# Engineering a minibinder against a DUF2513 protein

A tryptophan on a β-strand marks this binding site, offering both a broad aromatic ring and backbone groups with which another strand can pair. It belongs to the target, a DUF2513 domain-containing protein from Gammaproteobacteria.

Target sequence: MKIDHDYLKGLLEAFEDSGEPQTNIKLLLAQGYDYRTPEFLFHMRLLADRYLISRTNGGMGFGFSEASDSGGSWAVMPLRLTADGHDFLETMRNKEVWNTVKTGFKDASIGTLVDVSKRLFDGYVQKKIDGLLEQ

Starting minibinder, 88 residues: KFQIFSIKDDDGNEEIYLSKKGISEKAKEEFKKEAKKILSKDGAKSVEIEDEDDDDDGDSKLLVKIKGVSSKSKKEFMRYLKKFLKNN

Co-folded model of the target and the binder:
């Protein structure tokens, strides 16, 4: 399964859109991110592998236990964006950065997407700082 | 092929989701009847079984919502569920 860039951004936004400092998979389902789909599990695993999301208590995993056949088991537990998750989402909200990443790094790994997004965003910020200092 | 997902919260509410192509309306009605019978045997607090919409992928989808079901009744249900999915 390939990374869906719009899904990835929307999933991170769903974490941020919680009115509490945490969310869970039932709340994410209500926002259109269905825990029963392979796409949800795929993207949740990528986010967890890069420490972009975490359990609020610092524990491992995000509540999924794979079955030996088709399917699995989910425990409802508090989840949050990490600081790195918030930073990555910030880069995605820059339209120039994110459009460049989606078109130029379409097939890149999650780690490359995060790294490239950060580098492009830092360049954008530096250009803005340089402009302010020239006033 | 079929998919079975379960979810359990801290309050003891459990949902069991199943999905398979081509389950007939007759078979769904028999499932609802038999599943409710099995799950309710030992004084369950609640047992609800719902059809989900299957308009996106052609799969037949059933959602079983339970609370307070005994381990014995749940094991019997899971055996029934596996037979049901193999036969339908």
């Amino acid at each position: 399964m390939k990374i869906d860039h719009d899904y990835l951004k929307g999933l991170l936004e769903a974490f941020e859109d919680s009115g509490e400092p945490q969310t869970n998979i039932k709340l994410l389902l209500a926002q259109g991110y269905d825990y029963r789909t392979p796409e949800f599990l795929f993207h949740m695993r990528l986010l967890a592998d890069r420490y972009l999301i975490s359990r609020t208590n610092g524990g491992m995993g995000f509540g999924f236990s794979e079955a030996s056949d088709s399917g699995g088991s989910w425990a409802v537990m508090p989840l949050r964006l990490t600081a790195d998750g918030h930073d990555f989402l910030e880069t995605m909200r820059n339209k120039e950065v994110w459009n460049t990443v989606k078109t130029g790094f379409k097939d890149a790994s999650i780690g490359t997407l995060v790294d490239v997004s950060k580098r492009l965003f830092d360049g954008y910020v530096q250009k803005k700082i340089d402009g302010l200092l020239e006033q | 092929k079929f998919q079975i997902f379960s979810i359990k919260d801290d309050d003891g509410n459990e949902e069991i989701y199943l999905s398979k192509k081509g389950i007939s309306e007759k078979a769904k009605e028999e499932f609802k009847k038999e599943a409710k019978k099995i799950l309710s045997k030992d004084g369950a607090k609640s047992v609800e079984i719902e059809d989900e919409d299957d308009d996106d992928d052609g799969d037949s989808k059933l959602l079983v919502k339970i609370k307070g079901v005994s381990s014995k009744s749940k094991k019997e249900f899971m055996r029934y569920l596996k037979k049901f999915l193999k036969n339908n």

The binder's first strand pairs with target Ser70, Gly72, Trp74 and Val76, while its second and third strands reach target Lys26 and Arg36. All structures here are predicted, and the binding outcomes are computed from their interfaces rather than measured. Each trial modifies the best design so far, called the reference. Residues belong to the binder unless identified as the target's.

1. The pair p.Ile7Phe + p.Lys8Ile is predicted to impair binding and is discarded. Ile7 rests against target Ile25, Tyr35, Trp74 and Val76, while Lys8 contributes backbone hydrogen bonds. The variant cannot be placed reliably on the target. Phenylalanine may be too bulky for this hydrophobic patch, but either substitution could be responsible.

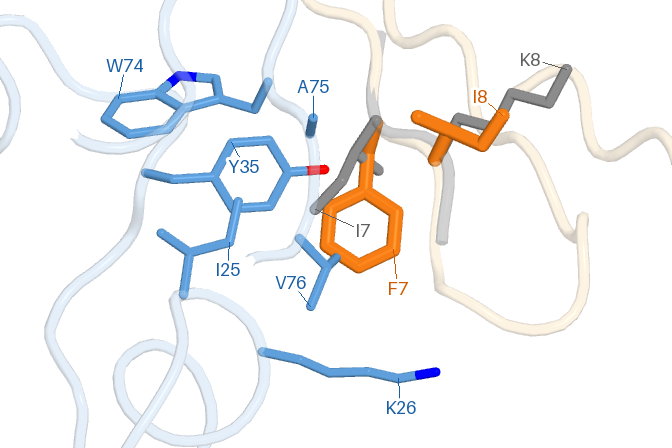
Close-up of p.Ile7Phe + p.Lys8Ile, with old side chains gray, new ones orange, and target residues including Tyr35, Trp74 and Val76 blue. Here and below, any dashes link polar atoms that lie close in one sampled model; some don't hold up in repeat predictions, and the text doesn't count them.

2. With p.Lys8Arg + p.Glu52Met, predicted binding is about the same, so the reference stays. Arg8 preserves the backbone pairing, whereas Met52, on the third strand, gives up a salt bridge to target Arg36. Elsewhere, Lys82 gains a salt bridge to target Asp69 and Ser6 loses its hydrogen bond to target Ser73.

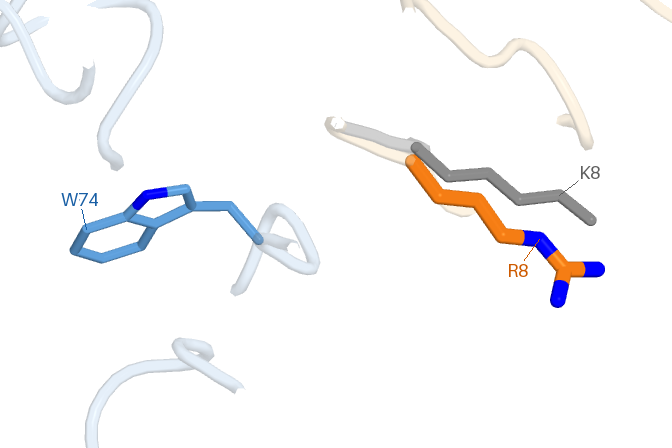
The p.Lys8Arg substitution beside target Trp74.

3. On its own, p.Ile7Glu is predicted to impair binding and is dropped. Isoleucine fits against the nonpolar patch around target Ile25 and Trp74, but with glutamate no dependable complex emerges. The likely cost is stripping water from a charged group to set it against a hydrophobic surface.

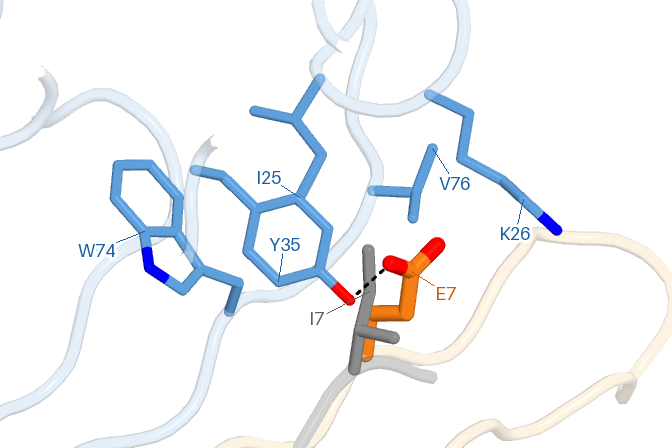
The p.Ile7Glu substitution with target Ile25, Tyr35, Trp74 and Val76.

4. The pair p.Gln3Arg + p.Phe5Ile is predicted to improve binding and becomes the reference. In the loop before the first strand, Gln3 only grazes target Ser70, whereas the longer Arg3 hydrogen-bonds to the backbone of target Arg36 and lies against target Pro38. Ile5 keeps contact with target Arg36 and Gly71 and exchanges target Phe64 and Gly72 for target Tyr35. Either change could supply the gain, which comes despite loss of the bond between Ser6 and target Ser73.

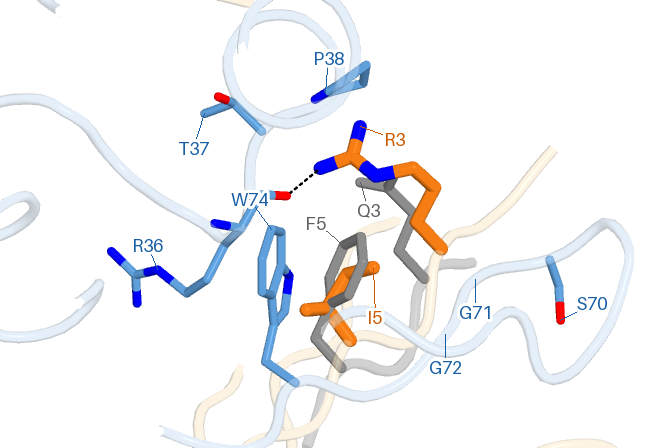
The p.Gln3Arg + p.Phe5Ile pair with target Arg36, Pro38, Ser70 and Gly71.

5. Combining p.Ser6Val + p.Lys8Val + p.Glu52Gln is predicted to impair binding, and none is kept. In the reference, Ser6 and Lys8 pair with the target strand and Glu52 forms a salt bridge with target Arg36. Valine generally suits strands, and without a trustworthy model of the new complex the cause remains open.

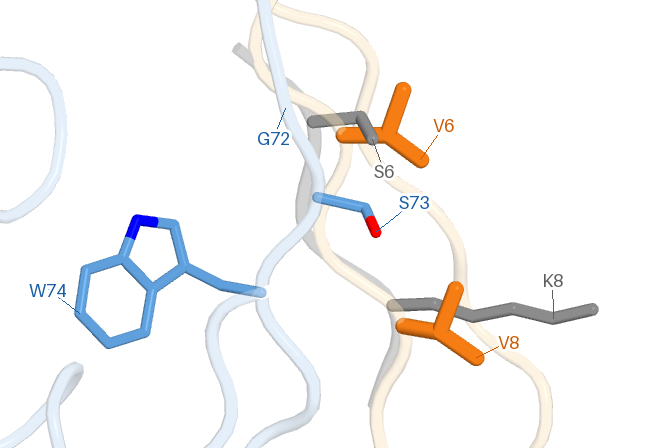
The p.Ser6Val + p.Lys8Val pair with target Gly72, Ser73 and Trp74.

6. The substitution p.Lys82Asn leaves predicted binding essentially unchanged and is not adopted. At this position in the second helix, neither side chain holds a persistent target contact, which is consistent with the result.

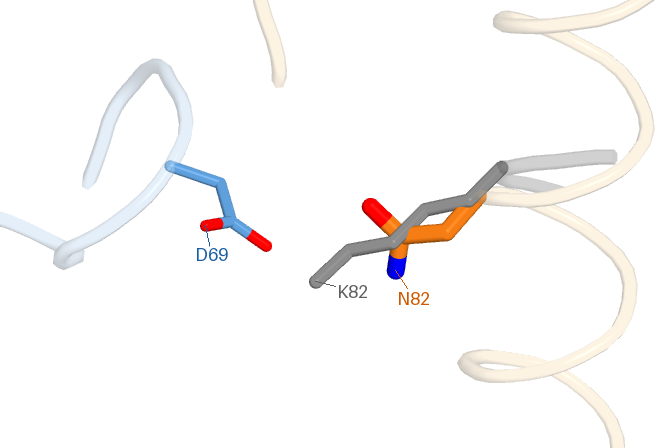
The p.Lys82Asn substitution and target Asp69.

7. Together, p.Ile4Glu + p.Tyr17Glu + p.Glu52Gln are predicted to impair binding and are set aside. Ile4 pairs with the backbone of target Ser70 and Gly72, while Tyr17, on the second strand, and Glu52 engage target Arg36. The variant's placement is uncertain. Removing the ring beside that arginine may matter, as may adding negative charge near target Asp69.

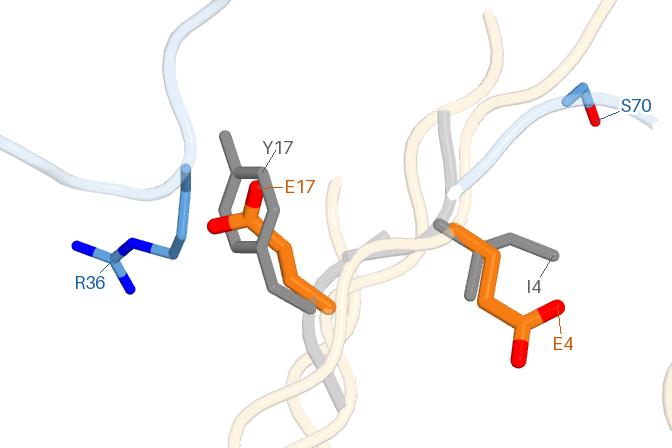
The p.Ile4Glu + p.Tyr17Glu pair with target Arg36 and Ser70.

8. After p.Glu52Leu, predicted binding hardly changes, and the reference stands. Uncharged leucine cannot make the salt bridge to target Arg36 and only brushes that residue. The bridge therefore seems to contribute little, as is common for ion pairs exposed to water.

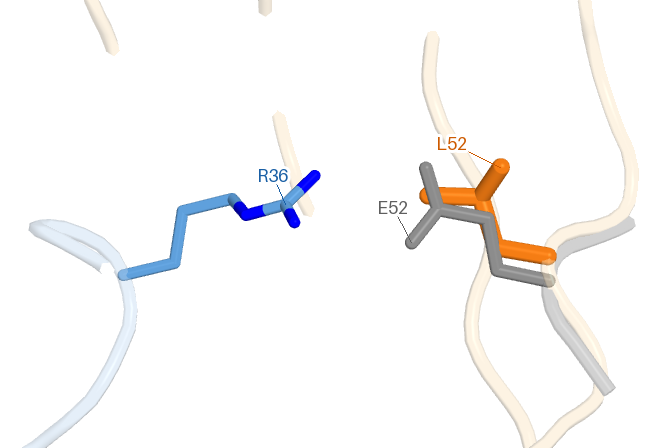
The p.Glu52Leu substitution beside target Arg36.

9. The exchange p.Ile4Leu is predicted to be neutral for binding, so Ile4 stays. Both residues hydrogen-bond to target Ser70 and Gly72 through the backbone, which probably explains why the side chain's branching matters little.

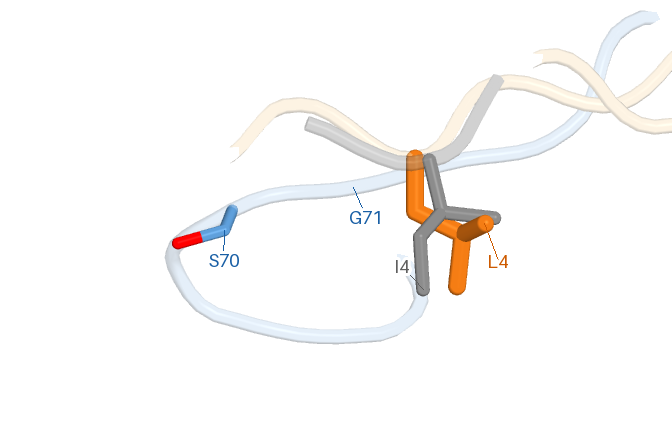
The p.Ile4Leu substitution with target Ser70 and Gly71.

10. The set p.Ile5His + p.Tyr17Phe + p.Leu81Phe is predicted to impair binding and is rejected. Ile5 lies against target Tyr35, Arg36 and Gly71, Tyr17 meets the same arginine, and Leu81, in the second helix, has no lasting target contact. No reliable bound arrangement results. Polar histidine may be a poor replacement for isoleucine, although its effect is not isolated.

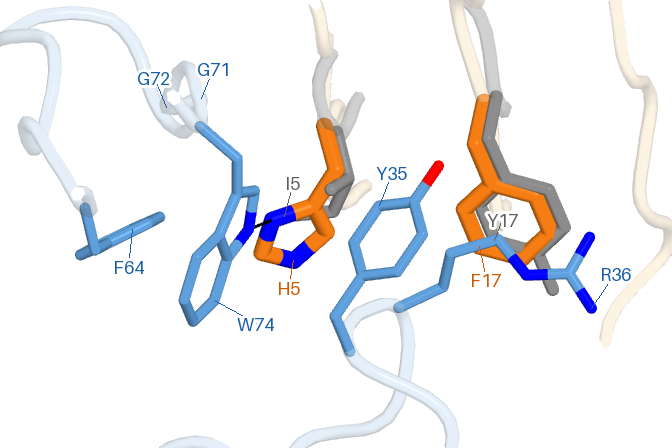
The p.Ile5His + p.Tyr17Phe pair with target Tyr35, Arg36 and Gly71.

11. Introducing p.Ser6Met + p.Glu15Ile is predicted to impair binding, leaving the reference in place. Ser6 pairs with target Gly72 and Trp74, while Glu15, on the second strand, only skims target Tyr35. The new contacts cannot be assigned. As in trial 5, replacing Ser6 accompanies a setback, tentatively suggesting a preference for a small or polar side chain.

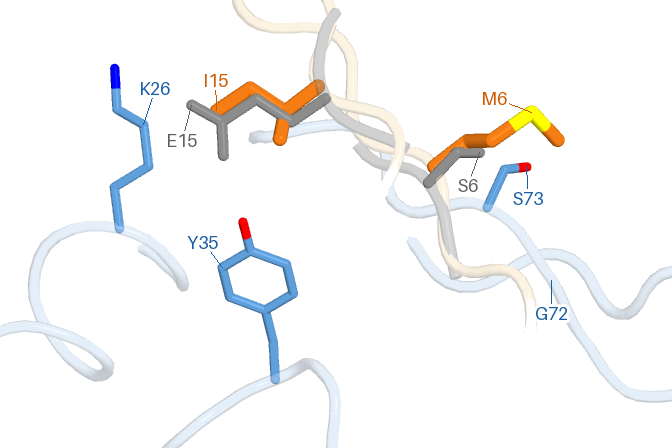
The p.Ser6Met + p.Glu15Ile pair with target Lys26, Tyr35, Gly72 and Ser73.

12. Together, p.Ile7Leu + p.Tyr17Phe are predicted to improve binding, and both are carried forward. Leu7 retains isoleucine's hydrophobic contacts and also reaches target Lys26, perhaps because it branches farther from the backbone. Phe17 still rests on target Arg36, so that contact needs no hydroxyl. The two contributions cannot be separated.

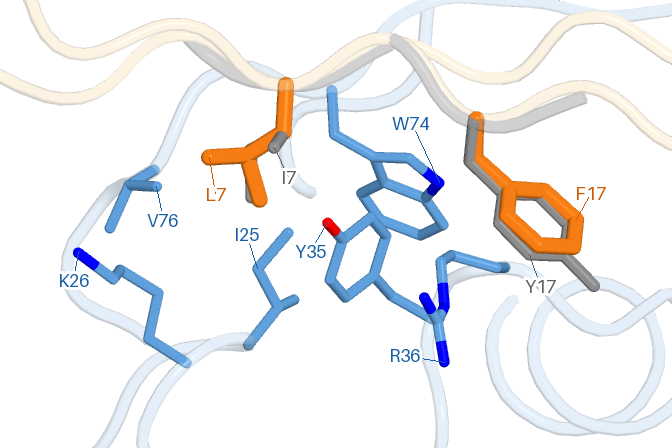
The p.Ile7Leu + p.Tyr17Phe pair with target Ile25, Lys26, Tyr35 and Arg36.

13. The pair p.Asp9Glu + p.Glu15Asp makes little difference to predicted binding and is not kept. Glu9, on the first strand, maintains aspartate's salt bridge to target Lys26 but leaves target Val76. The shorter Asp15 loses the hydrogen bond that Glu15 now makes to target Tyr35, and Leu7 trades target Ile25 for target Ala75. Conserving both charges may make these shifts tolerable.

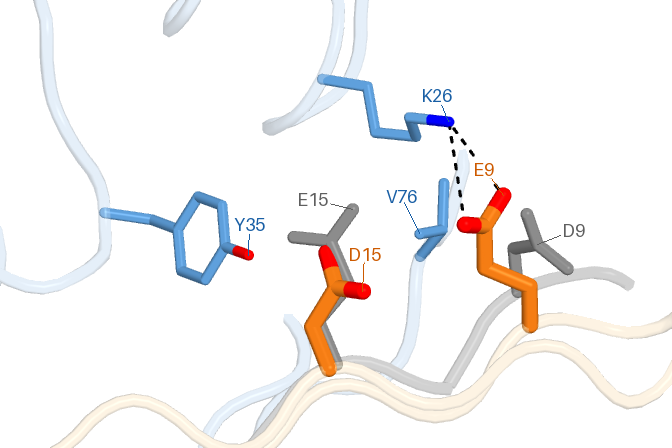
The p.Asp9Glu + p.Glu15Asp pair with target Lys26, Tyr35 and Val76.

14. Making p.Leu7Glu + p.Phe17Tyr is predicted to impair binding, so the reference holds. Glu7 forms a salt bridge to target Lys26 but loses contact with target Ile25. Meanwhile, Asp9 loses its own bridge to that lysine, and Glu15 its bond to target Tyr35. One ion pair thus replaces another, and trial 3 supports glutamate as the likelier cause.

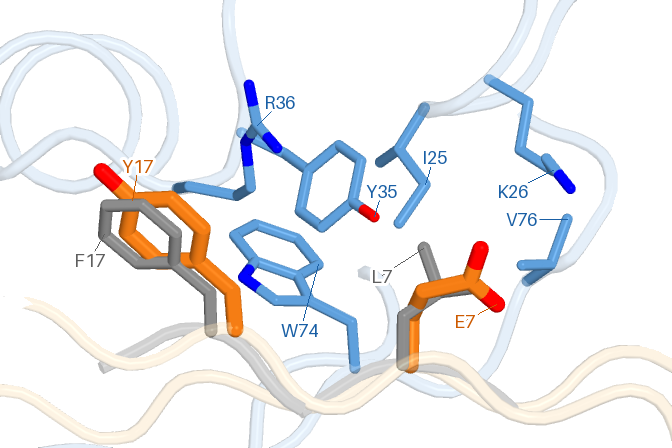
The p.Leu7Glu + p.Phe17Tyr pair with target Ile25, Lys26, Tyr35 and Arg36.

15. The set p.Lys8His + p.Lys61Arg + p.Lys82Asn is predicted to improve binding, and all three enter the reference. Lys8 pairs only with the backbone of target Trp74. His8 adds a further bond to that backbone, pairs with target Val76 and leans on target Ala75. Position 61, on the fourth strand, has no stable target contact before or after. Asn82 gives up the salt bridge that Lys82 makes to target Asp69 in this reference, and Leu7 loses target Trp74. Histidine is the plausible, though unproven, source of the gain.

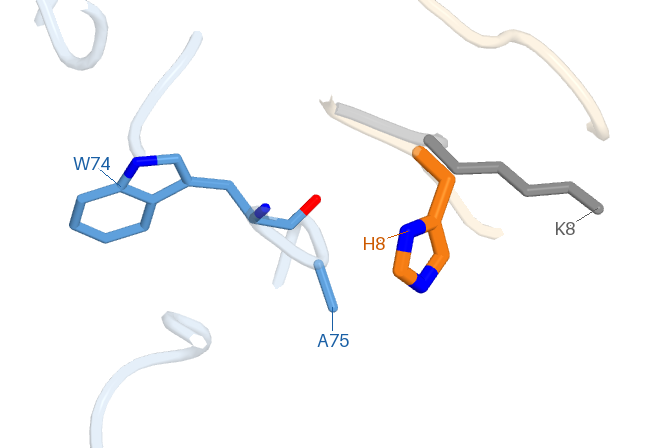
The p.Lys8His substitution with target Trp74 and Ala75.

16. Combining p.Leu7Val + p.Glu52Lys is predicted to impair binding, and neither is retained. The shorter Val7 touches target Trp74 but loses target Ile25 and Val76, and Lys52 abandons the salt bridge to target Arg36. Since that bridge appears dispensable in trial 8, reduced hydrophobic coverage or repulsion between lysine and arginine is the likelier explanation.

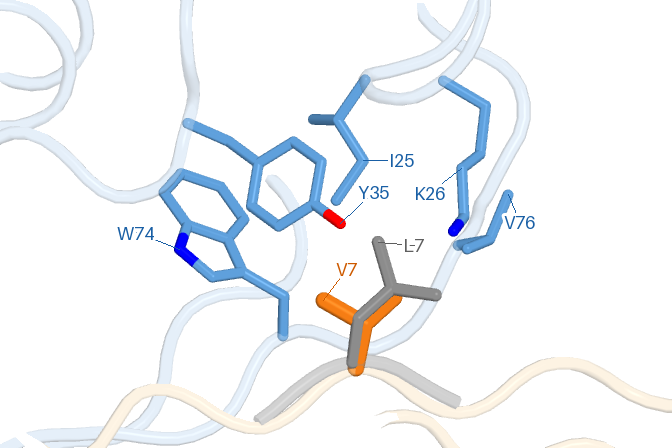
The p.Leu7Val substitution with target Ile25, Trp74 and Val76.

17. The pair p.Ile5Val + p.Glu15Lys is predicted to impair binding severely and is discarded. Val5 makes only glancing contact where isoleucine sits against target Tyr35 and Arg36, and Lys15 loses the hydrogen bond to that tyrosine. Leu7 and Phe17 shift contacts, and His8 loses both its extra bond to target Trp74 and its contact with target Ala75. Looser packing and a reversed charge near target Lys26 may both contribute.

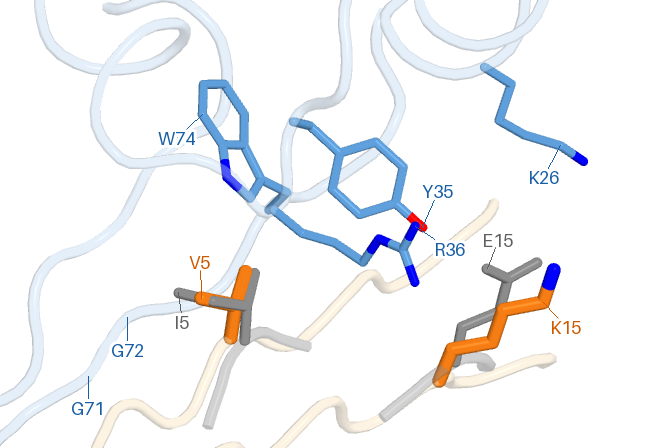
The p.Ile5Val + p.Glu15Lys pair with target Lys26, Tyr35 and Arg36.

18. With p.Ile4Val, predicted binding stays level and the reference is unchanged. The backbone bonds to target Ser70 and Gly72 persist, as they do with leucine, suggesting that these aliphatic side chains are interchangeable here.

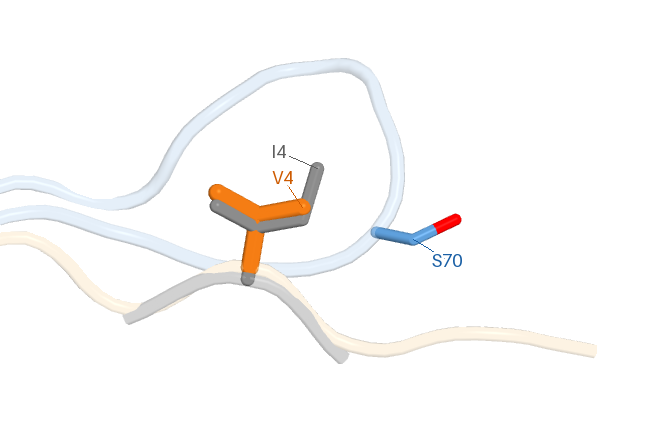
The p.Ile4Val substitution beside target Ser70.

19. On its own, p.Ile4Tyr is predicted to improve binding and is adopted. Tyr4 keeps the backbone pairing with target Gly72, though not with target Ser70, hydrogen-bonds to target Asp69, and lies against target Asp69 and Gly71. Phe2 moves from target Ser70 onto target Leu41, Phe64 and Glu66, while Arg3 loses its bond to target Arg36 and Ile5 leaves target Gly71. Tyrosine's ring and hydroxyl apparently offer interactions that the aliphatic residues cannot, and the repositioned Phe2 may add to the benefit.

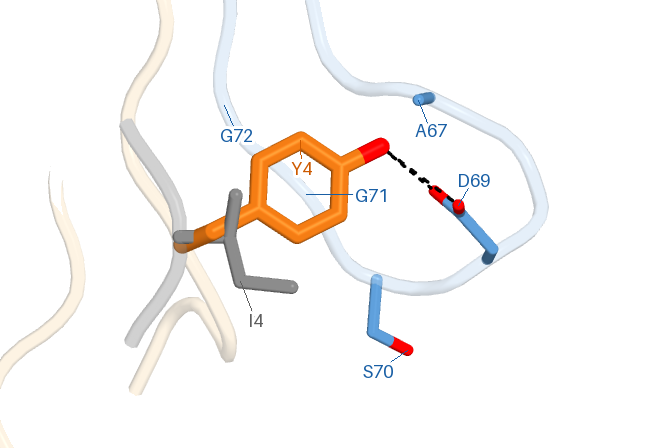
The p.Ile4Tyr substitution with target Asp69, Ser70, Gly71 and Gly72.

The best design overall is that of trial 19, which is predicted to bind far better than the start. It carries p.Gln3Arg + p.Ile4Tyr + p.Phe5Ile + p.Ile7Leu + p.Lys8His + p.Tyr17Phe + p.Lys61Arg + p.Lys82Asn.

Final sequence: KFRYISLHDDDGNEEIFLSKKGISEKAKEEFKKEAKKILSKDGAKSVEIEDEDDDDDGDSRLLVKIKGVSSKSKKEFMRYLNKFLKNN

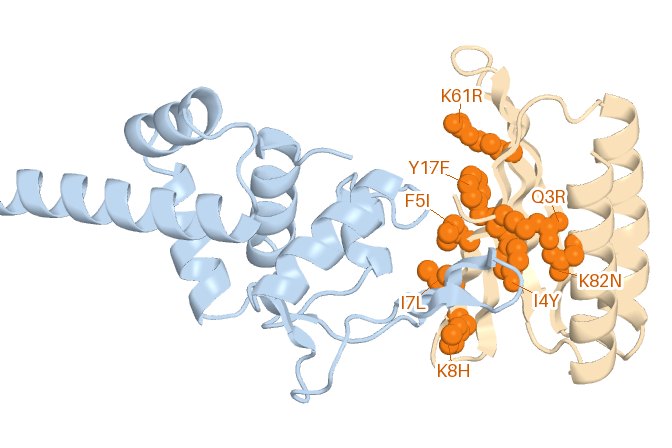
The whole final complex, with the target pale blue, the binder pale orange, and side chains that differ from the start as orange spheres.

The predictions favor a binder whose residues 3 to 8 pair with the target backbone from Ser70 to Val76. On one face of this strand, they favor substantial aliphatic side chains: Ile5 against target Tyr35 and Arg36, and Leu7 against target Ile25, Tyr35 and Val76. On the other, they favor side chains able to form hydrogen bonds: Tyr4 by target Asp69, the small Ser6 by target Ser73, and His8 by target Trp74 and Ala75. Around this core, aromatic Phe2 covers target Leu41 and Phe64, Phe17 meets target Arg36, and acidic residues at 9 and 15 face target Lys26 and Tyr35. The salt bridge from position 52 appears optional.

The clearest choice to avoid is glutamate at position 7. The predictions also caution against valine or histidine at 5, valine or phenylalanine at 7, larger nonpolar residues at 6, glutamate at 4 or 17, and lysine at 15 or 52, although each of these appears only alongside other substitutions.